Target, a HARE-type helix-turn-helix domain protein from Bacteroidota: MLNKLTLHEAIIEVLESKPGKKATTQEIASEINSKKLYIRKDKQQLPAYQVMMRTKLAKGRYHHLFDFMEPDIVKLKNIYTLK

Starting binder, an antibody Fv: VH: QVQLVQSGAEVKKPGSSVKVSCKASGGSLSDYAYGWVRQAPGQGLEWVGSVYFGNGYTNYARKFQGRVTITADKSSNIAYMELTSLRFEDTAVYYCARDSDELLEISNNEDPLIMDVWGQGTTVTVSS VL: QSALTQPPSASGSPGQSVTISCTGTYNNIGYSDYVSWYQQHAGKVPKLMIFEVSKRPSGVPDRFSGSKSGNTASLTVSGLQAEDEADYYCSSVDIKGTTLVFGGGTKLTVL

The two are predicted to dock like this:
């Protein structure tokens, strides 16, 4: 079964609805899990550390989308619609 | 097949700087991250930092923040690591490394750097 | 001082199994499946043996296996051979930062 969203797209969807477009990695993971915005292949819950890894690390791939504010806050950068 | 070729050995005085290069060959490499790991004589591996070629993003171990600069030159496929204010303790072999295409294809992991292609290492000796 | 604790040495006879432990904390081994093992023969560059706790790159024999439980990762080398004599390092992502952390290394001796 394919996810409709990639993980970084699911994170964007969560943050777009948040005040200041920011939330903790735990809040983001919890909302993705509860709304099933992204389901892991092993069907286990998405842990907060994977949100951190995708937004802060990911070999730098997604740094054009997110700011990471220590210790655990992700903020969506001001970007225009990419569509 | 990708290969990483590093610059030659360096002998430096305390307080000076060294810049080590790592040239990738054997494929298109702009979408990879390159990591730097060092090994002091008789000691273990120690993470220094990384650069992602795609946008130049760097990530440094806290121990080295303020003294290390890691850069990438997309046009030449060369990554660089510069370490300033050298001390005797910086004497080590400095390795660059990255994922192979095979690992990217079989790993369910887009996130952390997995280092299975290694440069030959560059010996940096800090001596008075 | 290494962020991950490994025994400084291990040994076994040809054909035996040896297990090398790698103990960290909740911030690394305990939280992440991004755990790797590297083999380094004397005078050589490190070679990746295991990634994502238990996966093997192509060309690594299946007698090398990995696992983890809680904050401890383990590398098991079964059917021990003379060429397995090397230094072995574990590594993990540390969630407090963006860094990889390494164990101090284990010298495996084949008797």
């Amino acid at each position: 079964m394919l996810n409709k969203l990639t993980l970084h797209e699911a994170i964007i969807e969560v943050l777009e609805s948040k005040p200041g477009k920011k939330a903790t990695t735990q809040e983001i993971a919890s909302e993705i899990n509860s709304k099933k915005l992204y389901i892991r292949k092993d069907k286990q819950q998405l842990p907060a550390y994977q949100v951190m890894m995708r937004t802060k690390l990911a070999k730098g791939r997604y740094h054009h989308l997110f700011d990471f504010m220590e210790p655990d806050i992700v903020k969506l950068k001001n970007i225009y619609t990419l569509k | 097949q990708v290969q990483l070729v590093q610059s030659g050995a360096e002998v430096k005085k305390p307080g000076s700087s060294v810049k080590v290069s790592c040239k990738a060959s054997g494929g298109s490499l702009s979408d990879y991250a390159y990591g730097w790991v060092r090994q002091a004589p008789g000691q273990g591996l120690e993470w220094v930092g990384s650069v992602y070629f795609g946008n130049g993003y760097t990530n440094y171990a806290r121990k080295f923040q303020g003294r290390v600069t890691i850069t990438a030159d997309k046009s030449s496929n060369i990554a660089y690591m510069e370490l300033t204010s050298l001390r005797f303790e910086d004497t080590a072999v400095y390795y660059c490394a990255r994922d192979s295409d095979e690992l990217l294809e079989i790993s369910n992991n887009e996130d952390p750097l997995i280092m299975d292609v290694w440069g030959q290492g560059t010996t940096v000796t800090v001596s008075s | 001082q290494s962020a991950l604790t490994q025994p400084p040495s291990a040994s076994g006879s040809p054909g035996q199994s040896v297990t090398i432990s790698c103990t960290g904390t909740y911030n690394n081994i305990g939280y992440s499946d991004y755990v790797s093992w590297y083999q380094q023969h004397a005078g050589k560059v490190p070679k990746l043996m295991i990634f994502e706790v238990s996966k093997r790159p192509s060309g690594v024999p299946d007698r090398f296996s990995g696992s983890k439980s809680g904050n401890t990762a383990s590398l098991t080398v079964s059917g021990l051979q003379a060429e397995d004599e090397a230094d072995y390092y574990c590594s993990s992502v540390d969630i407090k930062g963006t860094t990889l952390v390494f164990g101090g290394g284990t010298k495996l001796t084949v008797l």

The site runs from helical Y49, Q50 and M53, through a loop bearing K59 and G60, to helical Y62 and H63. The light chain (LC) covers the first group, and the heavy chain (HC) reaches from M53 across the rest. Binder residues carry a chain label, unlabelled residues are the target's, and numbering is sequential along each chain. Computation, rather than measurement, supplies every structure and outcome here.

The first mutant is HC P112→R, at a CDR-H3 proline with no steady hold on the target. The predicted outcome is a loss of affinity. No reliable pose emerges, perhaps because the proline shapes the loop or because a long cation fits poorly here.

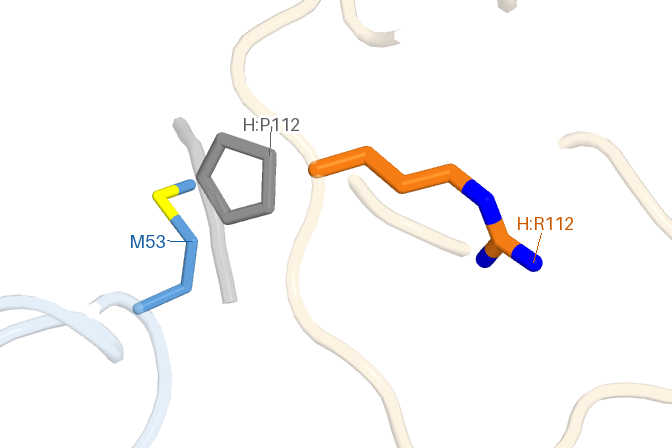
HC P112→R near M53, with the old side chain gray, the new one orange and target residues blue. Here and below, any dashes link polar atoms that lie close in one sampled model; the text goes by what most predictions agree on, which may be fewer bonds.

LC D33→E lengthens a CDR-L1 aspartate that only grazes Y49. The change is predicted to yield a looser binder, and the pose becomes uncertain. Since the charge is conserved, side-chain length or shape may matter.

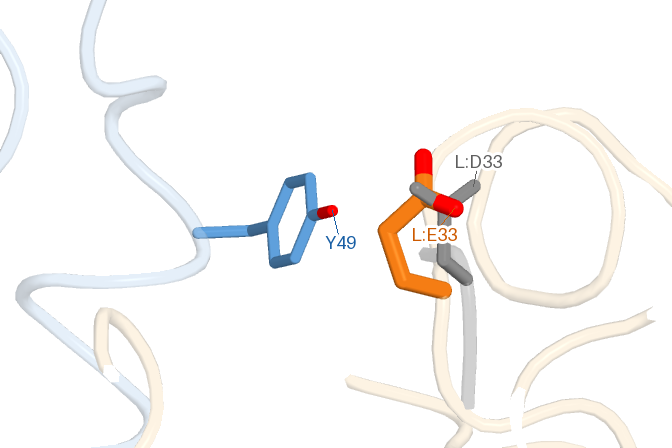
LC D33→E beside Y49, with the mutant laid onto the earlier pose.

HC Y57→K and LC Y34→N come together. The first tyrosine, in CDR-H2, rests on H63; the second, in CDR-L1, packs against Y49 and M53 and hydrogen-bonds to Q50. In the model, the pair appears unfavorable to binding. No dependable pose remains. Losing aromatic surface on both chains could be responsible, but the effects cannot be separated.

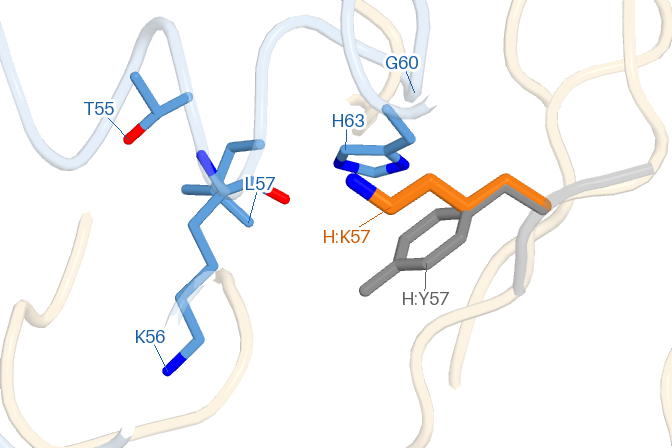
HC Y57→K near L57, G60 and H63, with the mutant laid onto the earlier pose.

HC P112→K returns to the CDR-H3 proline that lacks a steady contact. The change is computed to be affinity-reducing, with no settled pose. Lysine and arginine both remove the ring and add positive charge, so either explanation still stands.

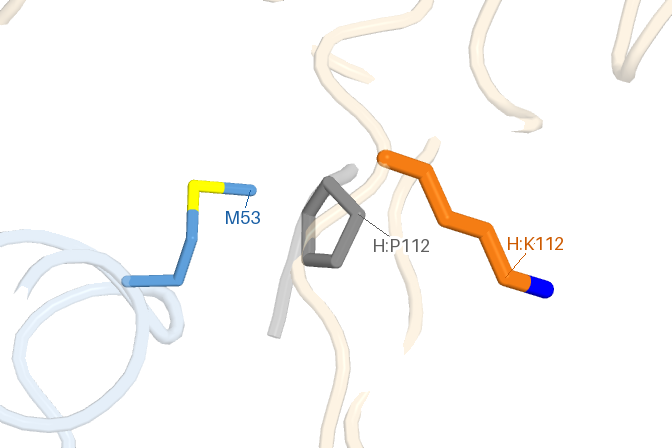
HC P112→K near M53.

HC E110→Q neutralizes a CDR-H3 glutamate that hydrogen-bonds to Y62. By the model's reckoning, this mutant binds about as well as the best design so far. The pose shifts: the glutamine brushes R54, HC D111 gains packing on A58, and LC Y34 loses its bond to Q50. The Y62 bond seems dispensable in this arrangement.

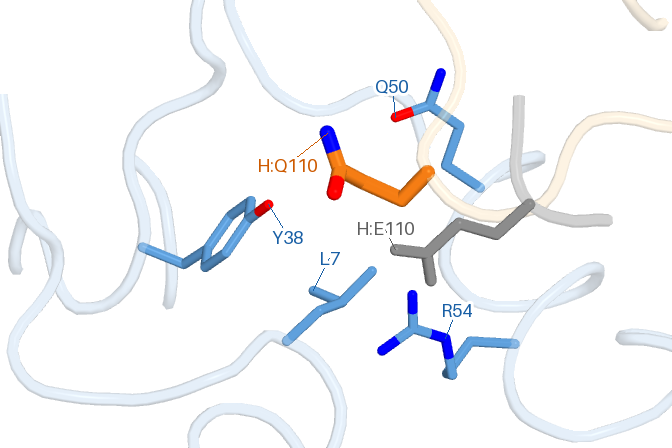
HC E110→Q among L7, Y38, Q50 and R54, with the old binder laid onto the new pose.

LC Y34→P replaces the tyrosine that touches Y49, Q50 and M53. The predicted verdict is an equivalent binder. Proline keeps only the Y49 packing, but in a shifted pose HC N108 meets R40 and bonds to Q50 through its backbone, while HC N109 packs on Q50. CDR-H3 may be making up for what the light chain gives away.

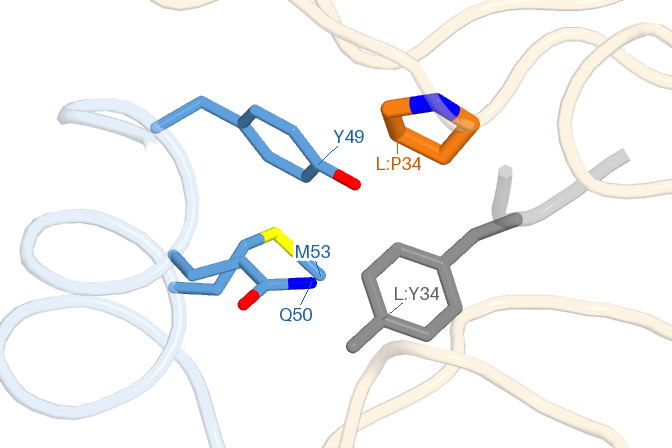
LC Y34→P with Y49, Q50 and M53.

LC D33→T puts a neutral, branched residue in place of the aspartate at the fringe of Y49. The prediction is a loss of affinity, without a trustworthy pose. As glutamate fares similarly, aspartate may support CDR-L1 in a way its scant target contact does not reveal.

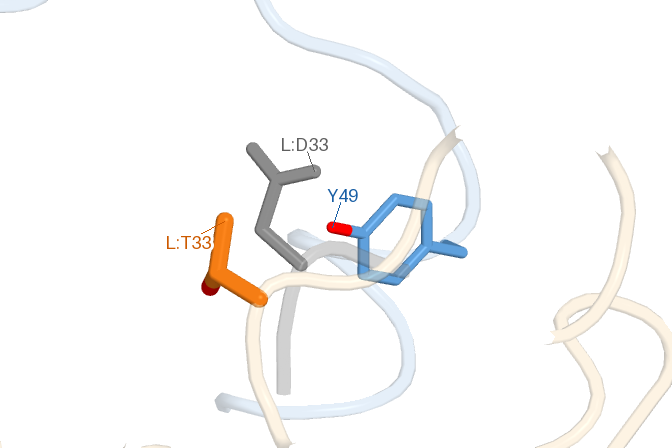
LC D33→T beside Y49.

LC G97→R adds a large side chain at a CDR-L3 position with no lasting target contact. This is expected to give a looser binder. The model finds no convincing pose; the loop may need glycine's flexibility, or the charge may be unwelcome near K56.

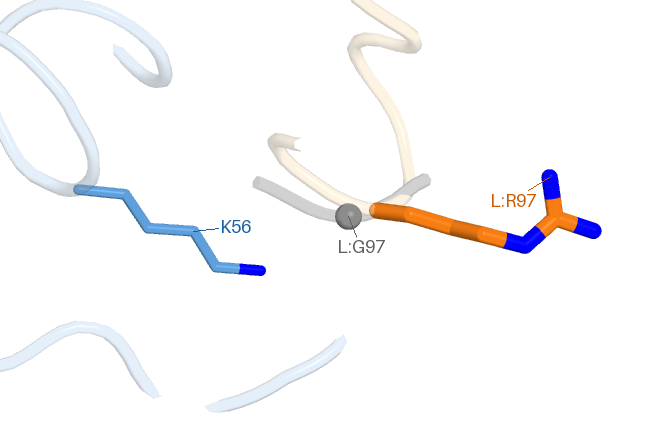
LC G97→R near K56, with the mutant laid onto the earlier pose.

HC Y57→D exchanges the ring on H63 for a small acid. The change seems inconsequential for predicted binding. The aspartate packs on G60 and the binder shifts, losing the bond from LC Y34 to Q50. New backbone hydrogen bonds, from HC E105 and HC S107 to K41 and from HC N108 to Q50, may offset the losses.

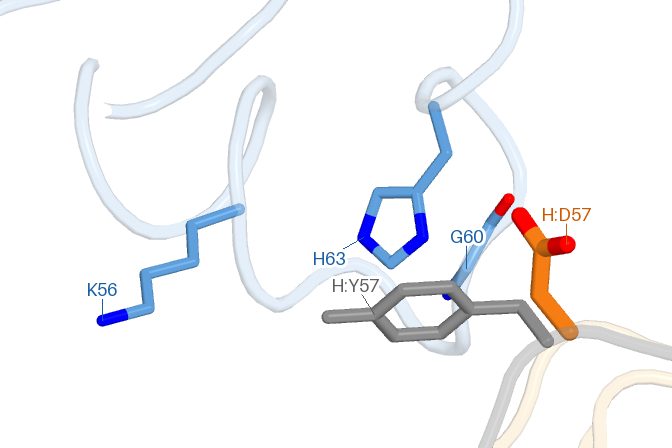
HC Y57→D with K56, G60 and H63.

LC Y31→Q replaces a CDR-L1 ring that lies against Y49. The modelled effect is strongly affinity-enhancing, and this mutant becomes the best design so far. Glutamine hardly reaches Y49, and the binder repositions. HC N55 bonds to the K59 backbone, HC Y57 packs on L57 and HC E105 makes a backbone bond to K41, while LC Y34 releases Q50. The tyrosine's bulk may have kept the heavy chain from seating well.

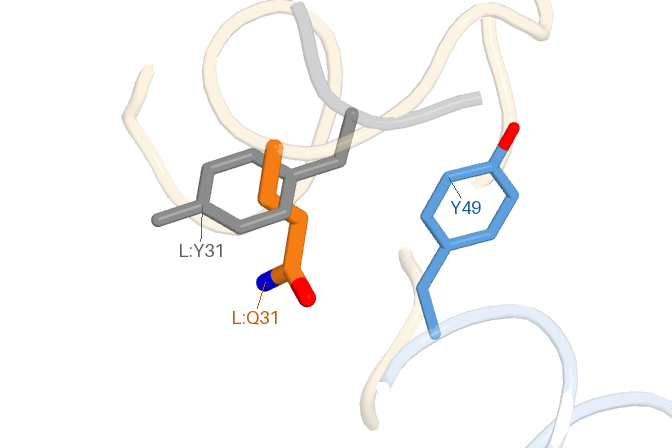
LC Y31→Q beside Y49.

On this new background, HC S107→D and HC N108→S alter neighboring CDR-H3 residues that make backbone hydrogen bonds to K41 and Q50, respectively. The model rates the mutant a far weaker binder than the best design so far. It cannot be placed with confidence. The pair may distort the loop, or the added acid may be repelled by D42, but neither change is tested alone.

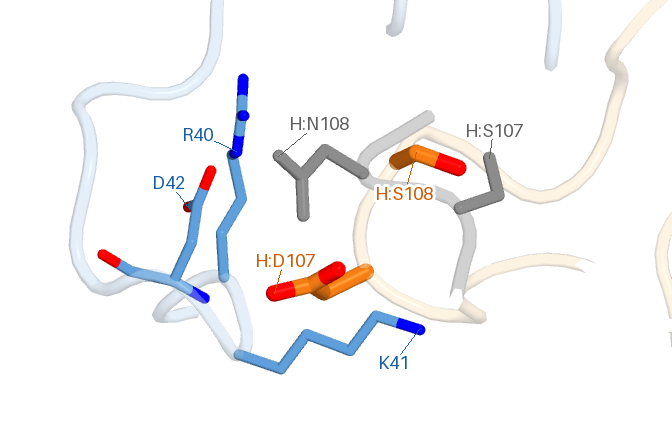
HC S107→D and HC N108→S near R40, K41 and D42, with the mutant laid onto the earlier pose.

HC A33→E enlarges a CDR-H1 alanine that just reaches K59, while HC E105→K reverses the charge of a residue with a backbone bond to K41. The computed verdict is an improved binder, and both changes are carried forward. HC E33 packs on K59, and HC K105 keeps the backbone bond. HC D111 gains a salt bridge to R61, HC N109 packs on Y49, and LC I95 makes a backbone bond to K56. Lost are the bonds from HC D31 to K59 and HC Y52 to R61, and the packing of HC Y57 on L57. An acid plausibly suits the lysine, though the credit belongs to the pair.

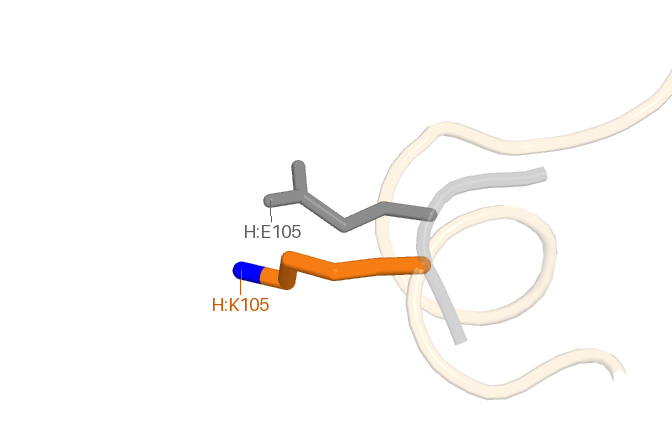
HC E105→K, with no target residue close enough to be drawn.

LC I95→F changes a CDR-L3 residue that packs on M52 and M53 and bonds to K56 through the backbone. The predicted outcome is a gain of affinity, making this the best design so far. Phenylalanine keeps those contacts and extends to Y49 and L57, although LC K96 loses its backbone bond to K56. The broad ring probably covers this hydrophobic face of the helix more fully.

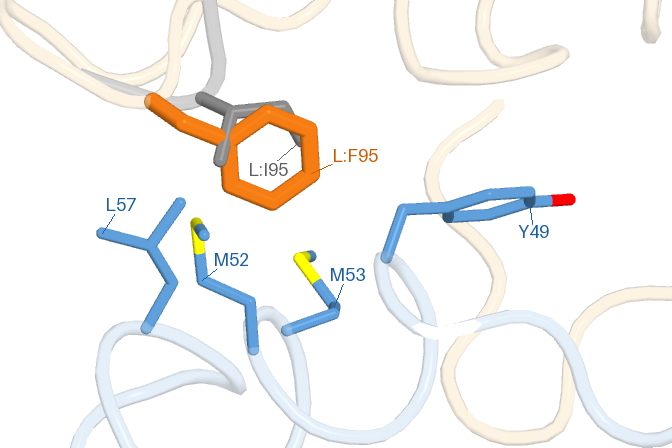
LC I95→F against Y49, M52, M53 and L57.

HC S107→N is paired with HC E110→L. The serine now has no steady contact, whereas the glutamate packs on L7 and Y38, hydrogen-bonds to Y38 and makes a backbone bond to R54. Together the changes yield a looser binder in the model. Neither new residue holds the target, and HC N108 loses a backbone bond to R40. Leucine cannot hydrogen-bond through its side chain, a plausible cause, though the asparagine may contribute.

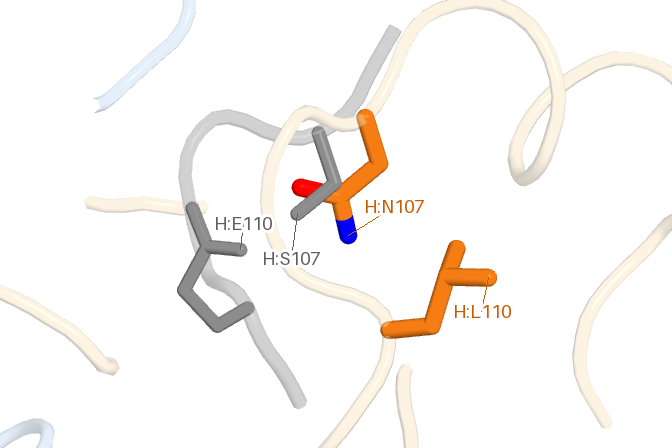
HC E110→L and HC S107→N, with the old binder laid onto the new pose and no target residue close enough to be drawn.

HC Y57→S and HC N108→F replace a tyrosine now spanning K59, G60 and H63 and an asparagine with backbone bonds to R40 and Q50. The combination appears unfavorable to predicted binding. Serine bonds to the K59 backbone but gives up the packing, and phenylalanine retains only the Q50 bond. Either loss could matter, although the earlier pose tolerated aspartate in place of HC Y57.

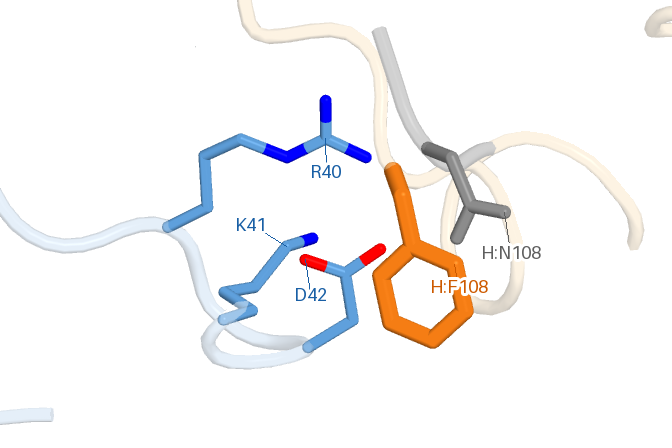
HC N108→F near R40, K41 and D42.

HC N108→D alters the same link to R40 and Q50, alongside LC S32→G at a serine resting on Y49. The pair is computed to be affinity-neutral. Both backbone bonds survive, though the aspartate lies close to the like-charged D42. Glycine scarcely meets Y49, while LC Q31 gains packing on M52, so small gains and losses may cancel.

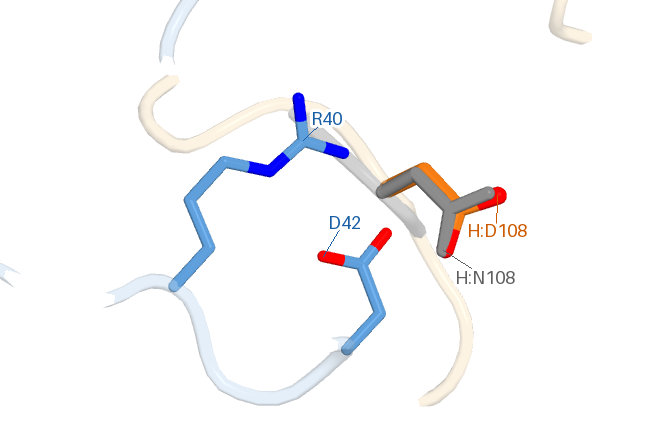
HC N108→D near R40 and D42.

HC N108→T changes the asparagine bonded to R40 and Q50 on its own. By the model's reckoning, the mutant is as good a binder as the best design so far. Both bonds persist, which suggests that backbone placement matters more here than the asparagine's amide.

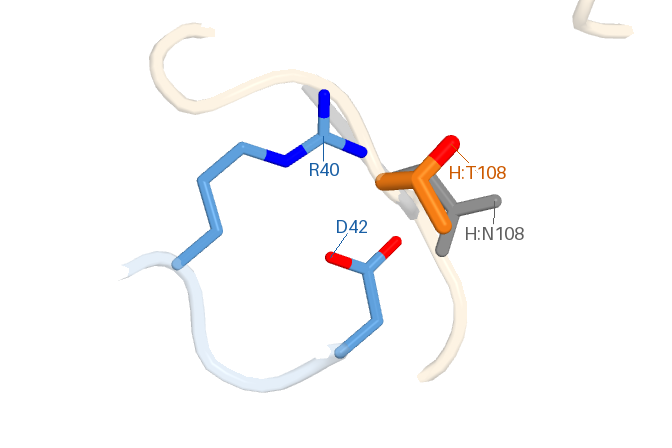
HC N108→T near R40 and D42.

The best design overall carries LC Y31→Q, HC A33→E, HC E105→K and LC I95→F. It has a confidently modelled interface and is predicted to bind far better than the starting antibody.

Its sequence: VH: QVQLVQSGAEVKKPGSSVKVSCKASGGSLSDYEYGWVRQAPGQGLEWVGSVYFGNGYTNYARKFQGRVTITADKSSNIAYMELTSLRFEDTAVYYCARDSDELLKISNNEDPLIMDVWGQGTTVTVSS VL: QSALTQPPSASGSPGQSVTISCTGTYNNIGQSDYVSWYQQHAGKVPKLMIFEVSKRPSGVPDRFSGSKSGNTASLTVSGLQAEDEADYYCSSVDFKGTTLVFGGGTKLTVL

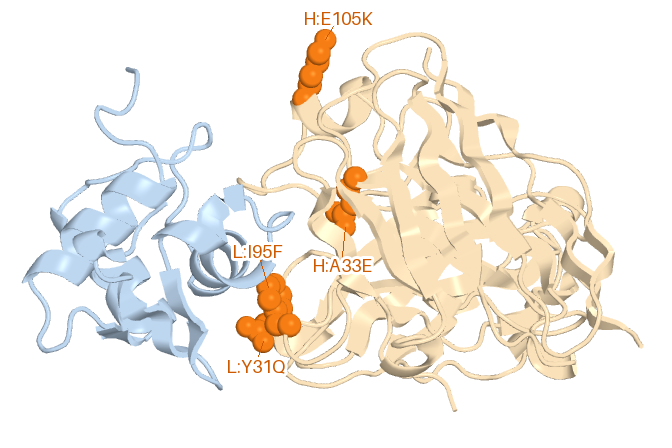
The final complex, with the target pale blue, the binder pale orange and side chains that differ from the start as orange spheres.

The predictions favor a binder that covers the target's hydrophobic helix face and meets its basic residues with acids. Phenylalanine at LC 95 spans Y49, M52, M53 and L57, supported by LC S32 and LC Y34, while glutamine is much preferred to tyrosine at LC 31. Around K59, the favored design places HC E33, the rings of HC Y52 and HC Y57, and a hydrogen bond from HC N55, though the glutamate's benefit is seen only together with HC K105.

In CDR-H3, HC D111 forms salt bridges with R54 and R61, HC E110 offers Y38 a polar partner, and HC N109 bonds to Y49 and Q50. A small polar residue such as asparagine or threonine at HC 108 preserves the backbone bonds to R40 and Q50.

The predictions argue against basic replacements for HC P112, arginine at LC 97, and glutamate or threonine at LC 33, even though the original residues make little or no target contact. Paired changes also counsel caution over replacing HC S107, placing hydrophobic side chains at HC 108 or HC 110, or removing the HC Y57 ring from the final interface.